# Editing a minibinder against a PAAR repeat-containing protein

The binder covered a surface of loops and strand on a PAAR repeat-containing protein from Burkholderiaceae. Aromatic rings, prolines and alanines made up much of this surface, with a few charged side chains among them. The 72-residue minibinder met it with helices 3 and 4 and the loop between them.

Target sequence: MKEREIIYWVATVGSTTERGGRISKVSRGAEFDGFKAALVGDTVTCDDGTEAIILDGSGFAAMWADKPFALVGSRLSNGDRIATTPQTAFGIPVKEGVTIPGLFEPGYVAPRASDAGSDHV

Starting binder: PLERIYKELLELWKKGDAEGMKKVVEKYEKEVKSPEVKRFLGMIRFWLENNPDYRKEIKKLIEMFYDQFVNQ

The two are predicted to dock like this:
């Protein structure tokens, strides 16, 4: 039996949510297949005109400016979830036995510089 | 300086030399001063350790390093 894995694709402008929302704009970030990638902390415009915040994503596996990317399956502040993405150029492979720090964890923050040996004062 | 890291990693990626890439990443993780650059290199090392056969994705991470730290 080959090793099992699941790929969680990065959400972008054009991604839709389970409750009919859409990612229409994002903070500055990377592009995949020409689509601007969403980050944790970006907003989704819901169909009623309200906004929800993307709460979790790729964790340490992929980051831009120390923010994880949003993924298909990422949760929103209003209980919605990202359902689709228009790109399959980049995704996060998740394998049994491999732990990805911060994957789908709300509030994940990359390790601090002081823990990496930078001077503090 | 950071452009050299990009070029070294890309050249090793072209050769399929994942072990060489790990050594280069580990070297520069120790040498660079920016915590943000250190963390990004650590992310690349994580992929080389756990997802070495995802060559397209690893190349994209190298390109993202360039776009974020060199082309800025």
């Amino acid at each position: 039996m080959k090793e099992r894995e699941i790929i969680y694709w990065v959400a972008t402008v054009g991604s839709t949510t389970e409750r009919g929302g859409r990612i229409s704009k994002v903070s500055r970030g990377a592009e995949f297949d020409g689509f601007k990638a969403a980050l944790v902390g970006d907003t989704v415009t819901c169909d009623d005109g309200t906004e929800a915040i993307i709460l979790d994503g790729s964790g340490f596996a992929a980051m831009w400016a120390d923010k994880p990317f949003a993924l298909v399956g990422s949760r929103l502040s209003n209980g919605d979830r990202i359902a689709t993405t228009p790109q399959t150029a980049f995704g996060i492979p998740v394998k049994e036995g491999v732990t990805i720090p911060g994957l789908f964890e709300p509030g994940y923050v990359a390790p601090r510089a002081s823990d990496a040996g930078s001077d503090h004062v | 300086p950071l452009e050299r890291i990009y070029k070294e990693l890309l050249e090793l990626w072209k050769k399929g030399d994942a072990e060489g890439m790990k050594k280069v990443v580990e070297k520069y993780e120790k040498e660079v001063k920016s915590p943000e650059v250190k963390r990004f290199l650590g992310m690349i090392r994580f992929w080389l350790e756990n997802n070495p056969d995802y060559r397209k994705e690893i190349k994209k991470l190298i390109e993202m390093f360039y776009d974020q730290f060199v082309n800025q």

All structures here were computed, and every binding outcome is a prediction from a modeled interface, not a measurement. Each trial was built on and compared with the reference, the best design up to that point.

1. With tyrosine in place of Gly42, valine in place of Asn51 and tyrosine in place of Met64, the binder was predicted to bind far less tightly. No reliable pose emerged. Met64, on helix 4, had nestled among target Phe32, Trp64 and Phe69, where a rigid ring might fit poorly, but the edits could not be separated.

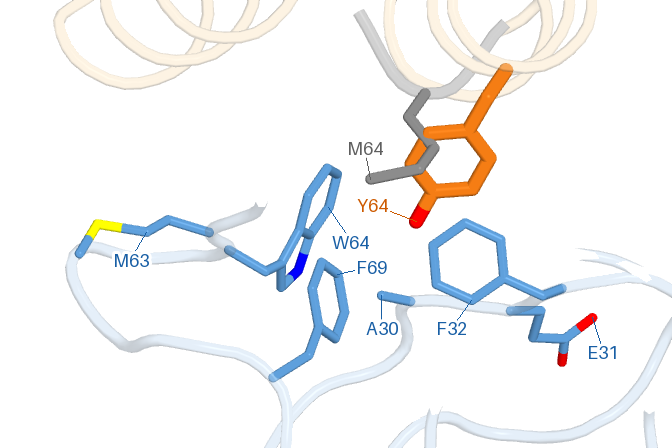
Tyrosine (orange) in place of Met64 (gray), with target residues including Phe32, Trp64 and Phe69 (blue). Only one of the repeated predictions is pictured each time, with dashes for its possible hydrogen bonds; some don't hold up in repeat predictions, and the text doesn't count them.

2. For methionine in place of Arg39 and lysine in place of Glu57, the model indicated greatly impaired binding. The binder's placement became uncertain. Arg39, on helix 3, had formed a salt bridge with target Asp66 that methionine could not supply, while Glu57, on helix 4, had touched target Phe90. Either edit could have been responsible.

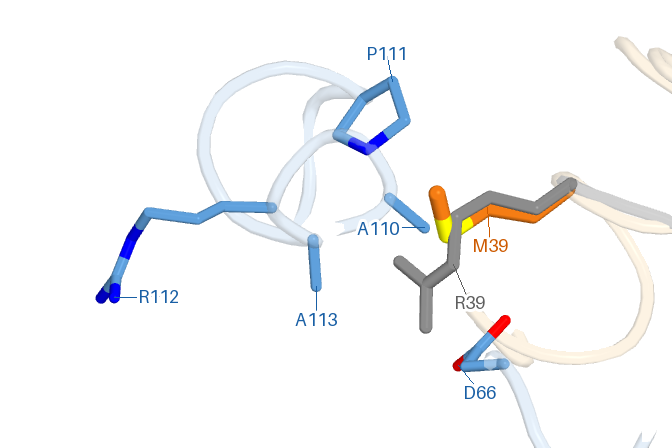
Methionine in place of Arg39, overlaid on the reference pose near target Asp66, Ala110 and Pro111.

3. Glutamate in place of Asp53 and tyrosine in place of Lys60 made for a better predicted binder. In the loop, Glu53 gained a salt bridge to target Lys95, despite nearing the like-charged target Glu5. On helix 4, Tyr60 lay against target Phe32, Ala89 and Phe90, and hydrogen-bonded to the target backbone at Asp33 instead of Glu31. A ring plausibly suited those aromatic neighbors. Both edits were kept.

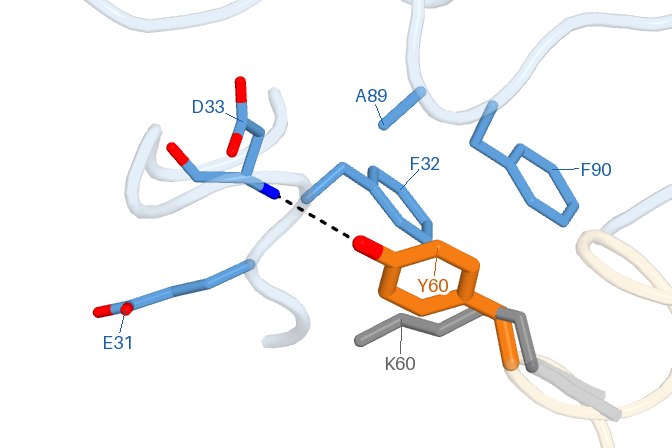
Tyrosine in place of Lys60, with target Phe32, Asp33, Ala89 and Phe90.

4. The variant with arginine in place of Met43 was predicted to bind better. From helix 3, methionine had touched target Ala61 and Ala62. Arginine extended that packing to target Phe60 and Met63, hydrogen-bonded to the Phe60 backbone and paired with target Asp66, apparently using both its long stem and its charged tip. This became the reference.

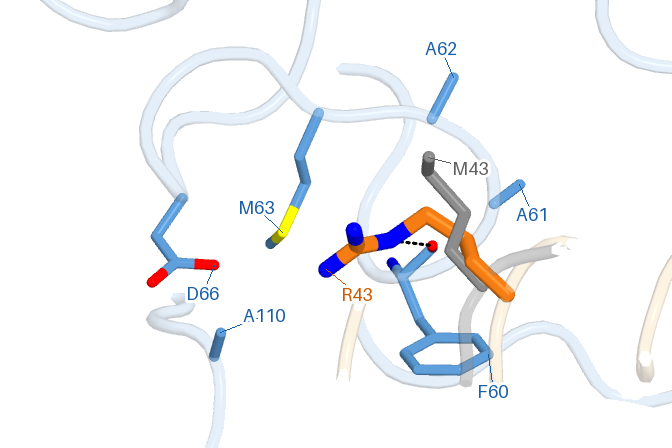
Arginine in place of Met43, with target Phe60 through Met63 and Asp66.

5. With leucine in place of Trp47 and arginine in place of Tyr54, predicted affinity fell sharply. No dependable complex formed. Trp47, on helix 3, had rested on target Phe90 and Pro93 and given the target's Ala61 backbone a hydrogen bond unavailable to leucine. Loop residue Tyr54 had bonded to target Glu5. Neither loss was tested alone.

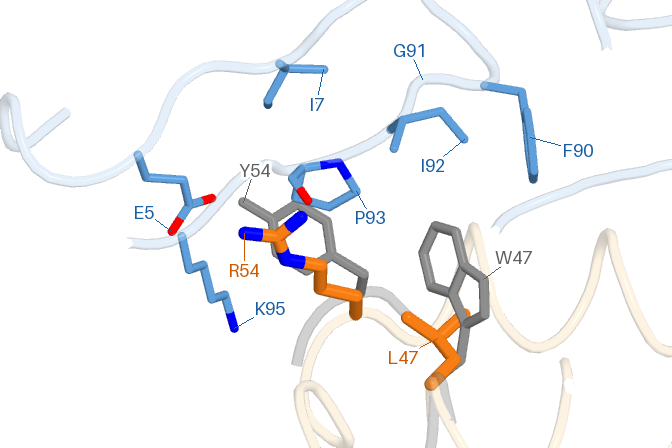
Leucine in place of Trp47 and arginine in place of Tyr54, overlaid on the reference pose near target Glu5, Phe90 and Pro93.

6. Compared with the reference, leucine in place of Arg43 and aspartate in place of Glu57 produced looser predicted binding. The binder adopted a different pose, with Leu43 against target Phe90 and Pro93, and Asp57 at target Phe32 and Asp33. Losing arginine's polar anchors may have permitted the shift.

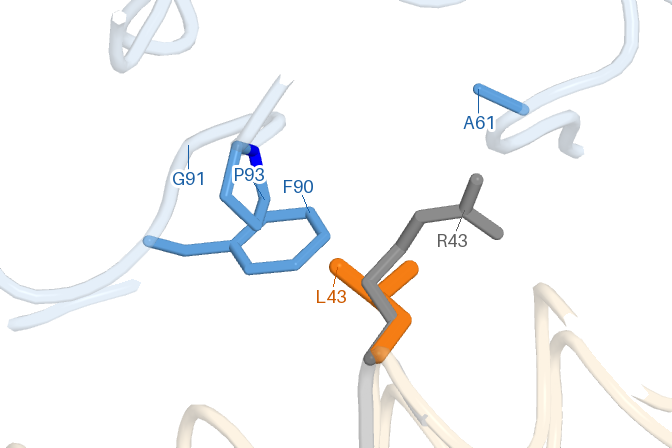
Leucine in place of Arg43 near target Phe90 and Pro93, with the old binder overlaid on the new pose.

7. With arginine in place of Glu53 and tyrosine in place of Met64, the modeled binder appeared to bind much less tightly. Its pose was unresolved. The charge reversal removed the partner of target Lys95, and tyrosine may again have crowded the target's aromatic cluster.

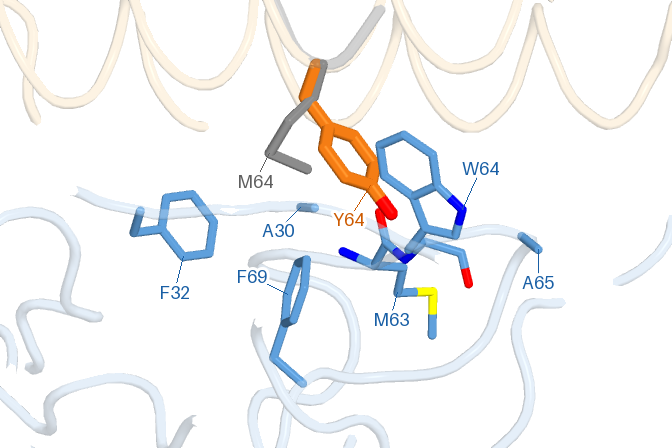
Tyrosine in place of Met64, overlaid on the reference pose near target Phe32, Trp64 and Phe69.

8. For asparagine in place of Met64, the model returned impaired binding. Asparagine still reached target Trp64 but lost target Phe32 and Phe69. This lone edit suggested that the cluster preferred a larger, nonpolar side chain to a short amide.

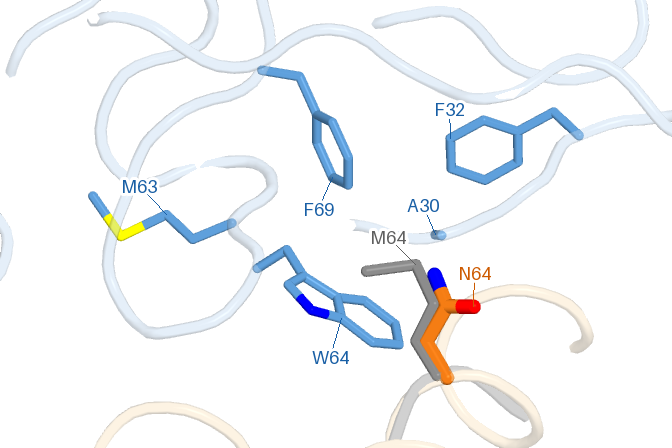
Asparagine in place of Met64, with target Phe32, Trp64 and Phe69.

9. Proline in place of Lys33, arginine in place of Met64 and serine in place of Asp67 made for a far worse predicted binder. It could not be placed reliably. Loop residue Lys33 had made no lasting contact, whereas Asp67, on helix 4, had leaned on target Trp64. Burying a charge at binder position 64 was one plausible cost.

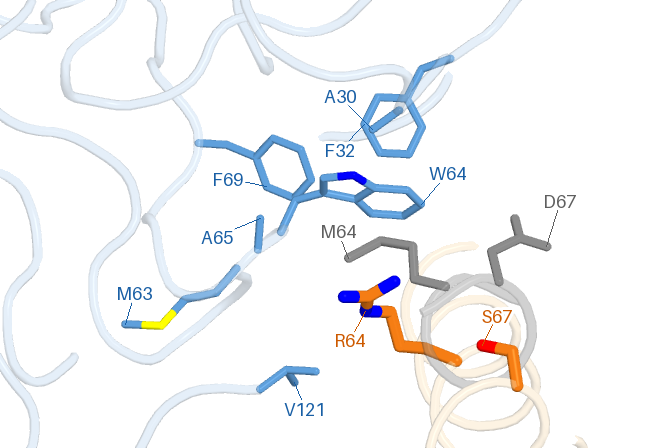
Arginine in place of Met64 and serine in place of Asp67, with target Phe32, Trp64 and Phe69.

10. The variant with lysine in place of Arg43, leucine in place of Phe46 and phenylalanine in place of Tyr60 was predicted to bind far worse. No convincing pose remained. Phe46, on helix 3, had contacted target Phe60, Val98 and Ile100. Each edit looked conservative, but together they removed that ring and two groups that had hydrogen-bonded to the target backbone.

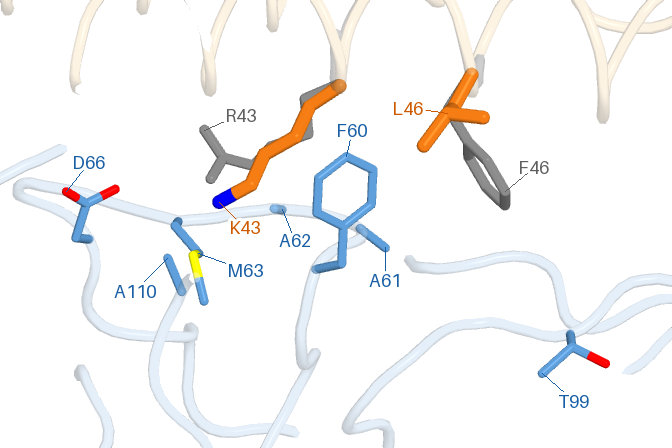
Lysine in place of Arg43 and leucine in place of Phe46, overlaid on the reference pose near target Phe60 and Asp66.

11. With proline in place of Tyr60, computed affinity dropped steeply. The complex became uncertain. Proline removed the ring lying against target Phe32, Ala89 and Phe90 and, lacking a backbone amide hydrogen, probably disturbed helix 4 too.

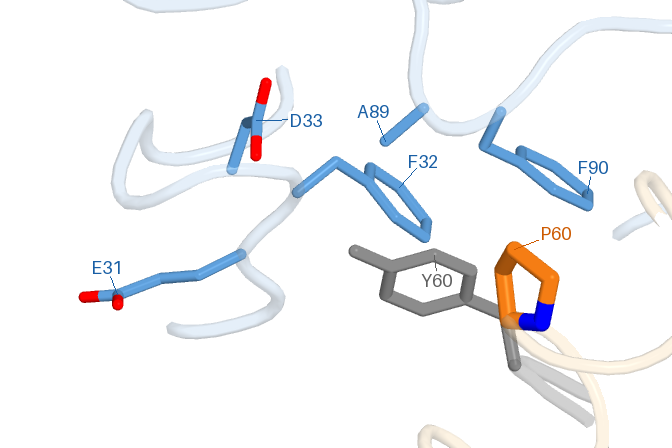
Proline in place of Tyr60, with target Phe32, Ala89 and Phe90.

12. Leucine in place of Met64 produced predicted binding about equivalent to the reference. Leucine retained target Phe32, Trp64 and Phe69 and added target Ala30, while binder Arg43 lost touch with target Ala62. A similarly sized hydrophobic side chain apparently sufficed, but the reference kept methionine.

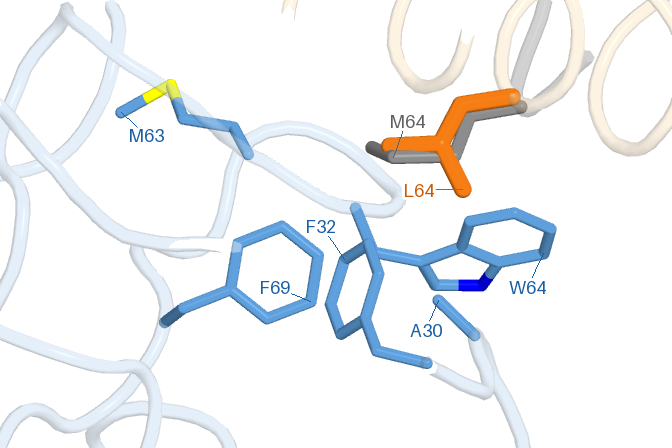
Leucine in place of Met64, with target Ala30, Phe32, Trp64 and Phe69.

13. With methionine in place of Gln68, the binder was predicted to bind more tightly. This helix 4 position gave up a hydrogen bond to the target's Ala65 backbone but stayed against target Trp64, whose ring perhaps favored a nonpolar neighbor. Binder Trp47 also gained contact with target Ile92. The edit was carried forward.

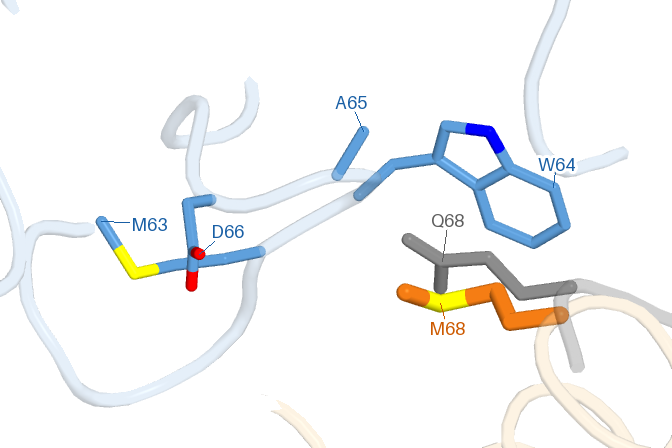
Methionine in place of Gln68, with target Trp64 and Ala65.

14. For isoleucine in place of each of Trp47, Tyr54 and Met64, the model indicated severely impaired binding. It offered no trustworthy pose. Isoleucine could not reproduce the hydrogen bonds to target Ala61 and Glu5, and its branching near the backbone may have suited the helices poorly. No single cause was isolated.

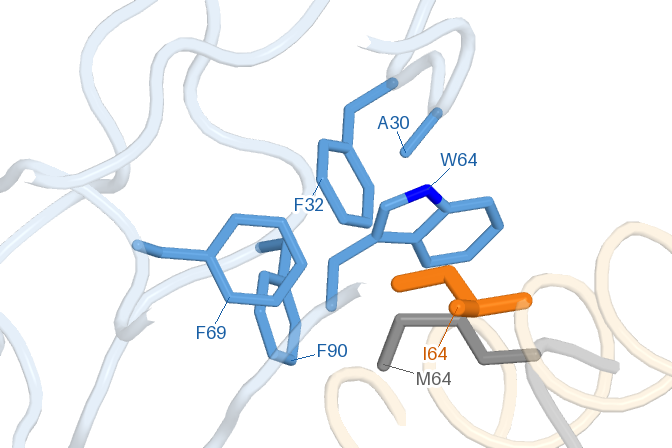
Isoleucine in place of Met64, with target Phe32, Trp64 and Phe69.

15. Aspartate in place of Glu36, asparagine in place of Arg39 and isoleucine in place of Tyr60 made for a worse predicted binder. On helix 3, Asp36 no longer approached the like-charged target Asp66, but Asn39 lost the salt bridge to it, keeping only a hydrogen bond to the target's Pro111 backbone. Ile60 reached just target Phe90. The losses seemingly outweighed any eased repulsion.

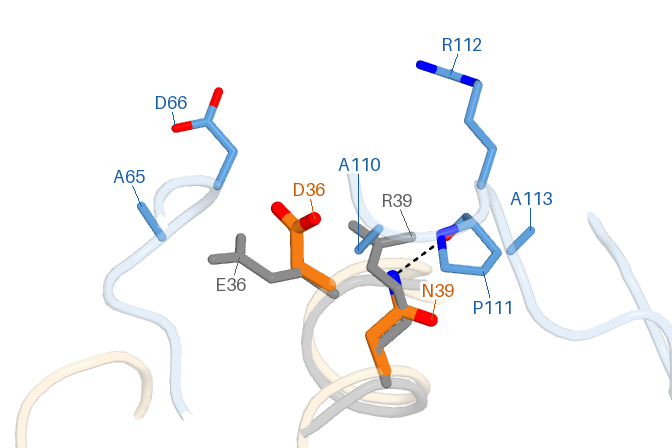
Asparagine in place of Arg39 and aspartate in place of Glu36, with target Asp66 and Pro111.

16. The variant with glycine in place of Leu61 was expected to bind far worse. Its position on the target was unclear. Leu61 had touched target Phe90, but flexible glycine may have done more harm by destabilizing helix 4 than by removing that contact.

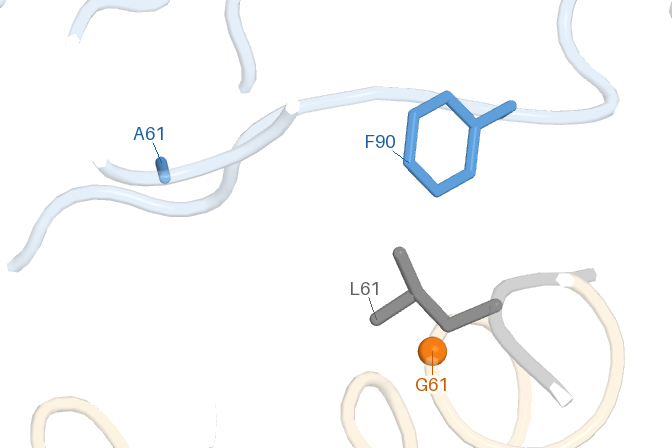
Glycine in place of Leu61, with target Ala61 and Phe90.

17. With alanine in place of Gly42, phenylalanine in place of Asn51 and lysine in place of Tyr54, predicted affinity rose. In the loop, Phe51 traded a hydrogen bond to target Lys95 for broader packing across target Pro93, Lys95 and Val98, and Lys54 turned a hydrogen bond with target Glu5 into a salt bridge. Ala42, on helix 3, only grazed target Phe60, as glycine had. Some packing lapsed at binder Phe46, Trp47 and Leu61. All three edits were kept, their separate contributions unknown.

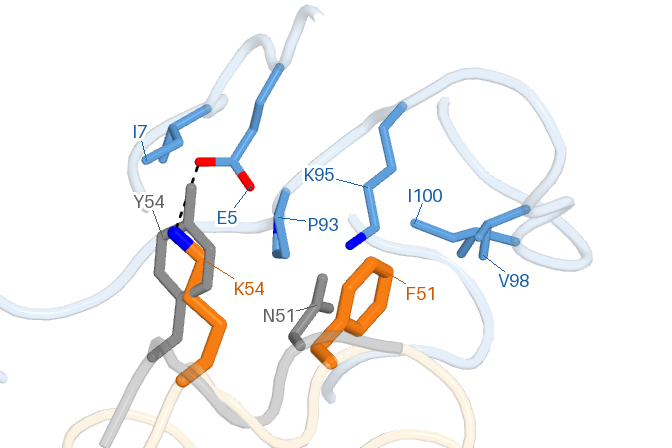
Phenylalanine in place of Asn51 and lysine in place of Tyr54, with target Glu5, Pro93, Lys95 and Val98.

18. Relative to the reference, phenylalanine in place of Asn50 and valine in place of Phe51 produced much looser predicted binding. Phe50, ending helix 3, merely retained contact with target Val98, and the smaller Val51 scarcely reached target Pro93 and Lys95. Binder Arg55 took over the target Glu5 salt bridge from Lys54, and Trp47 left target Phe90. Thinner packing may have contributed.

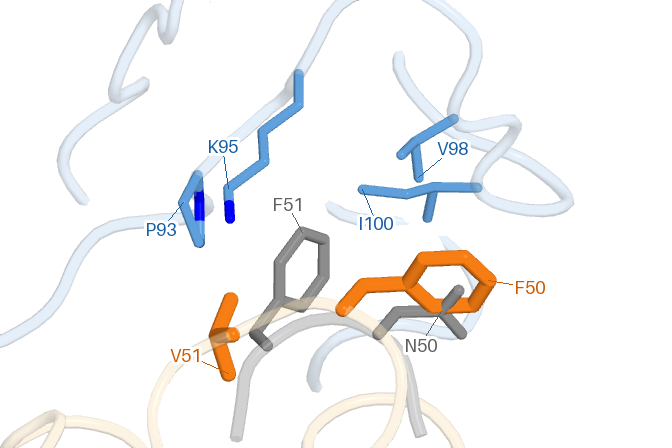
Phenylalanine in place of Asn50 and valine in place of Phe51, with target Pro93, Lys95 and Val98.

The best design came from trial 17. It carried Ala42, Arg43, Phe51, Glu53, Lys54, Tyr60 and Met68, had a confidently modeled interface, and was predicted to bind far better than the start.

Final binder: PLERIYKELLELWKKGDAEGMKKVVEKYEKEVKSPEVKRFLARIRFWLENFPEKRKEIKYLIEMFYDMFVNQ

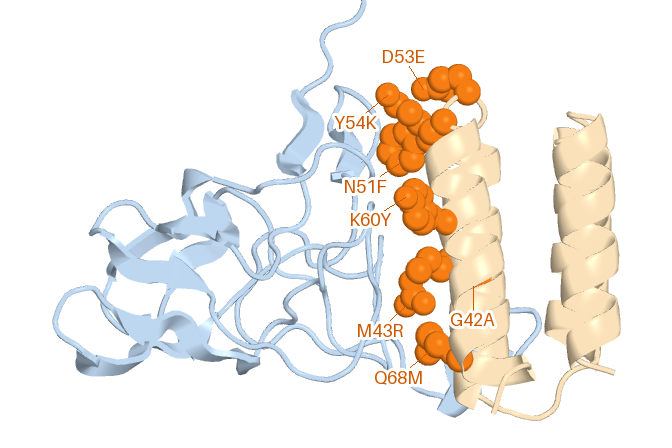
The final complex, with the target pale blue, the binder pale orange and side chains differing from the start as orange spheres.

On binder helix 4, the predictions favored tyrosine at 60 against target Phe32 and Phe90, methionine or leucine at 64 in the aromatic cluster, and methionine at 68 beside target Trp64. On helix 3, they favored arginine at 43 along target Phe60 through Met63, and designs retaining Arg39 opposite target Asp66 and the rings of Phe46 and Trp47. In the loop, they favored an aromatic residue at 51, an acid at 53 facing target Lys95 and a base at 54 facing target Glu5, though these were tested only alongside other edits. They argued against a short polar residue at 64 and against proline at 60 or glycine at 61. Less directly, they disfavored tyrosine, arginine or isoleucine at 64, and aliphatic replacements for the rings at 46, 47, 51 and 60.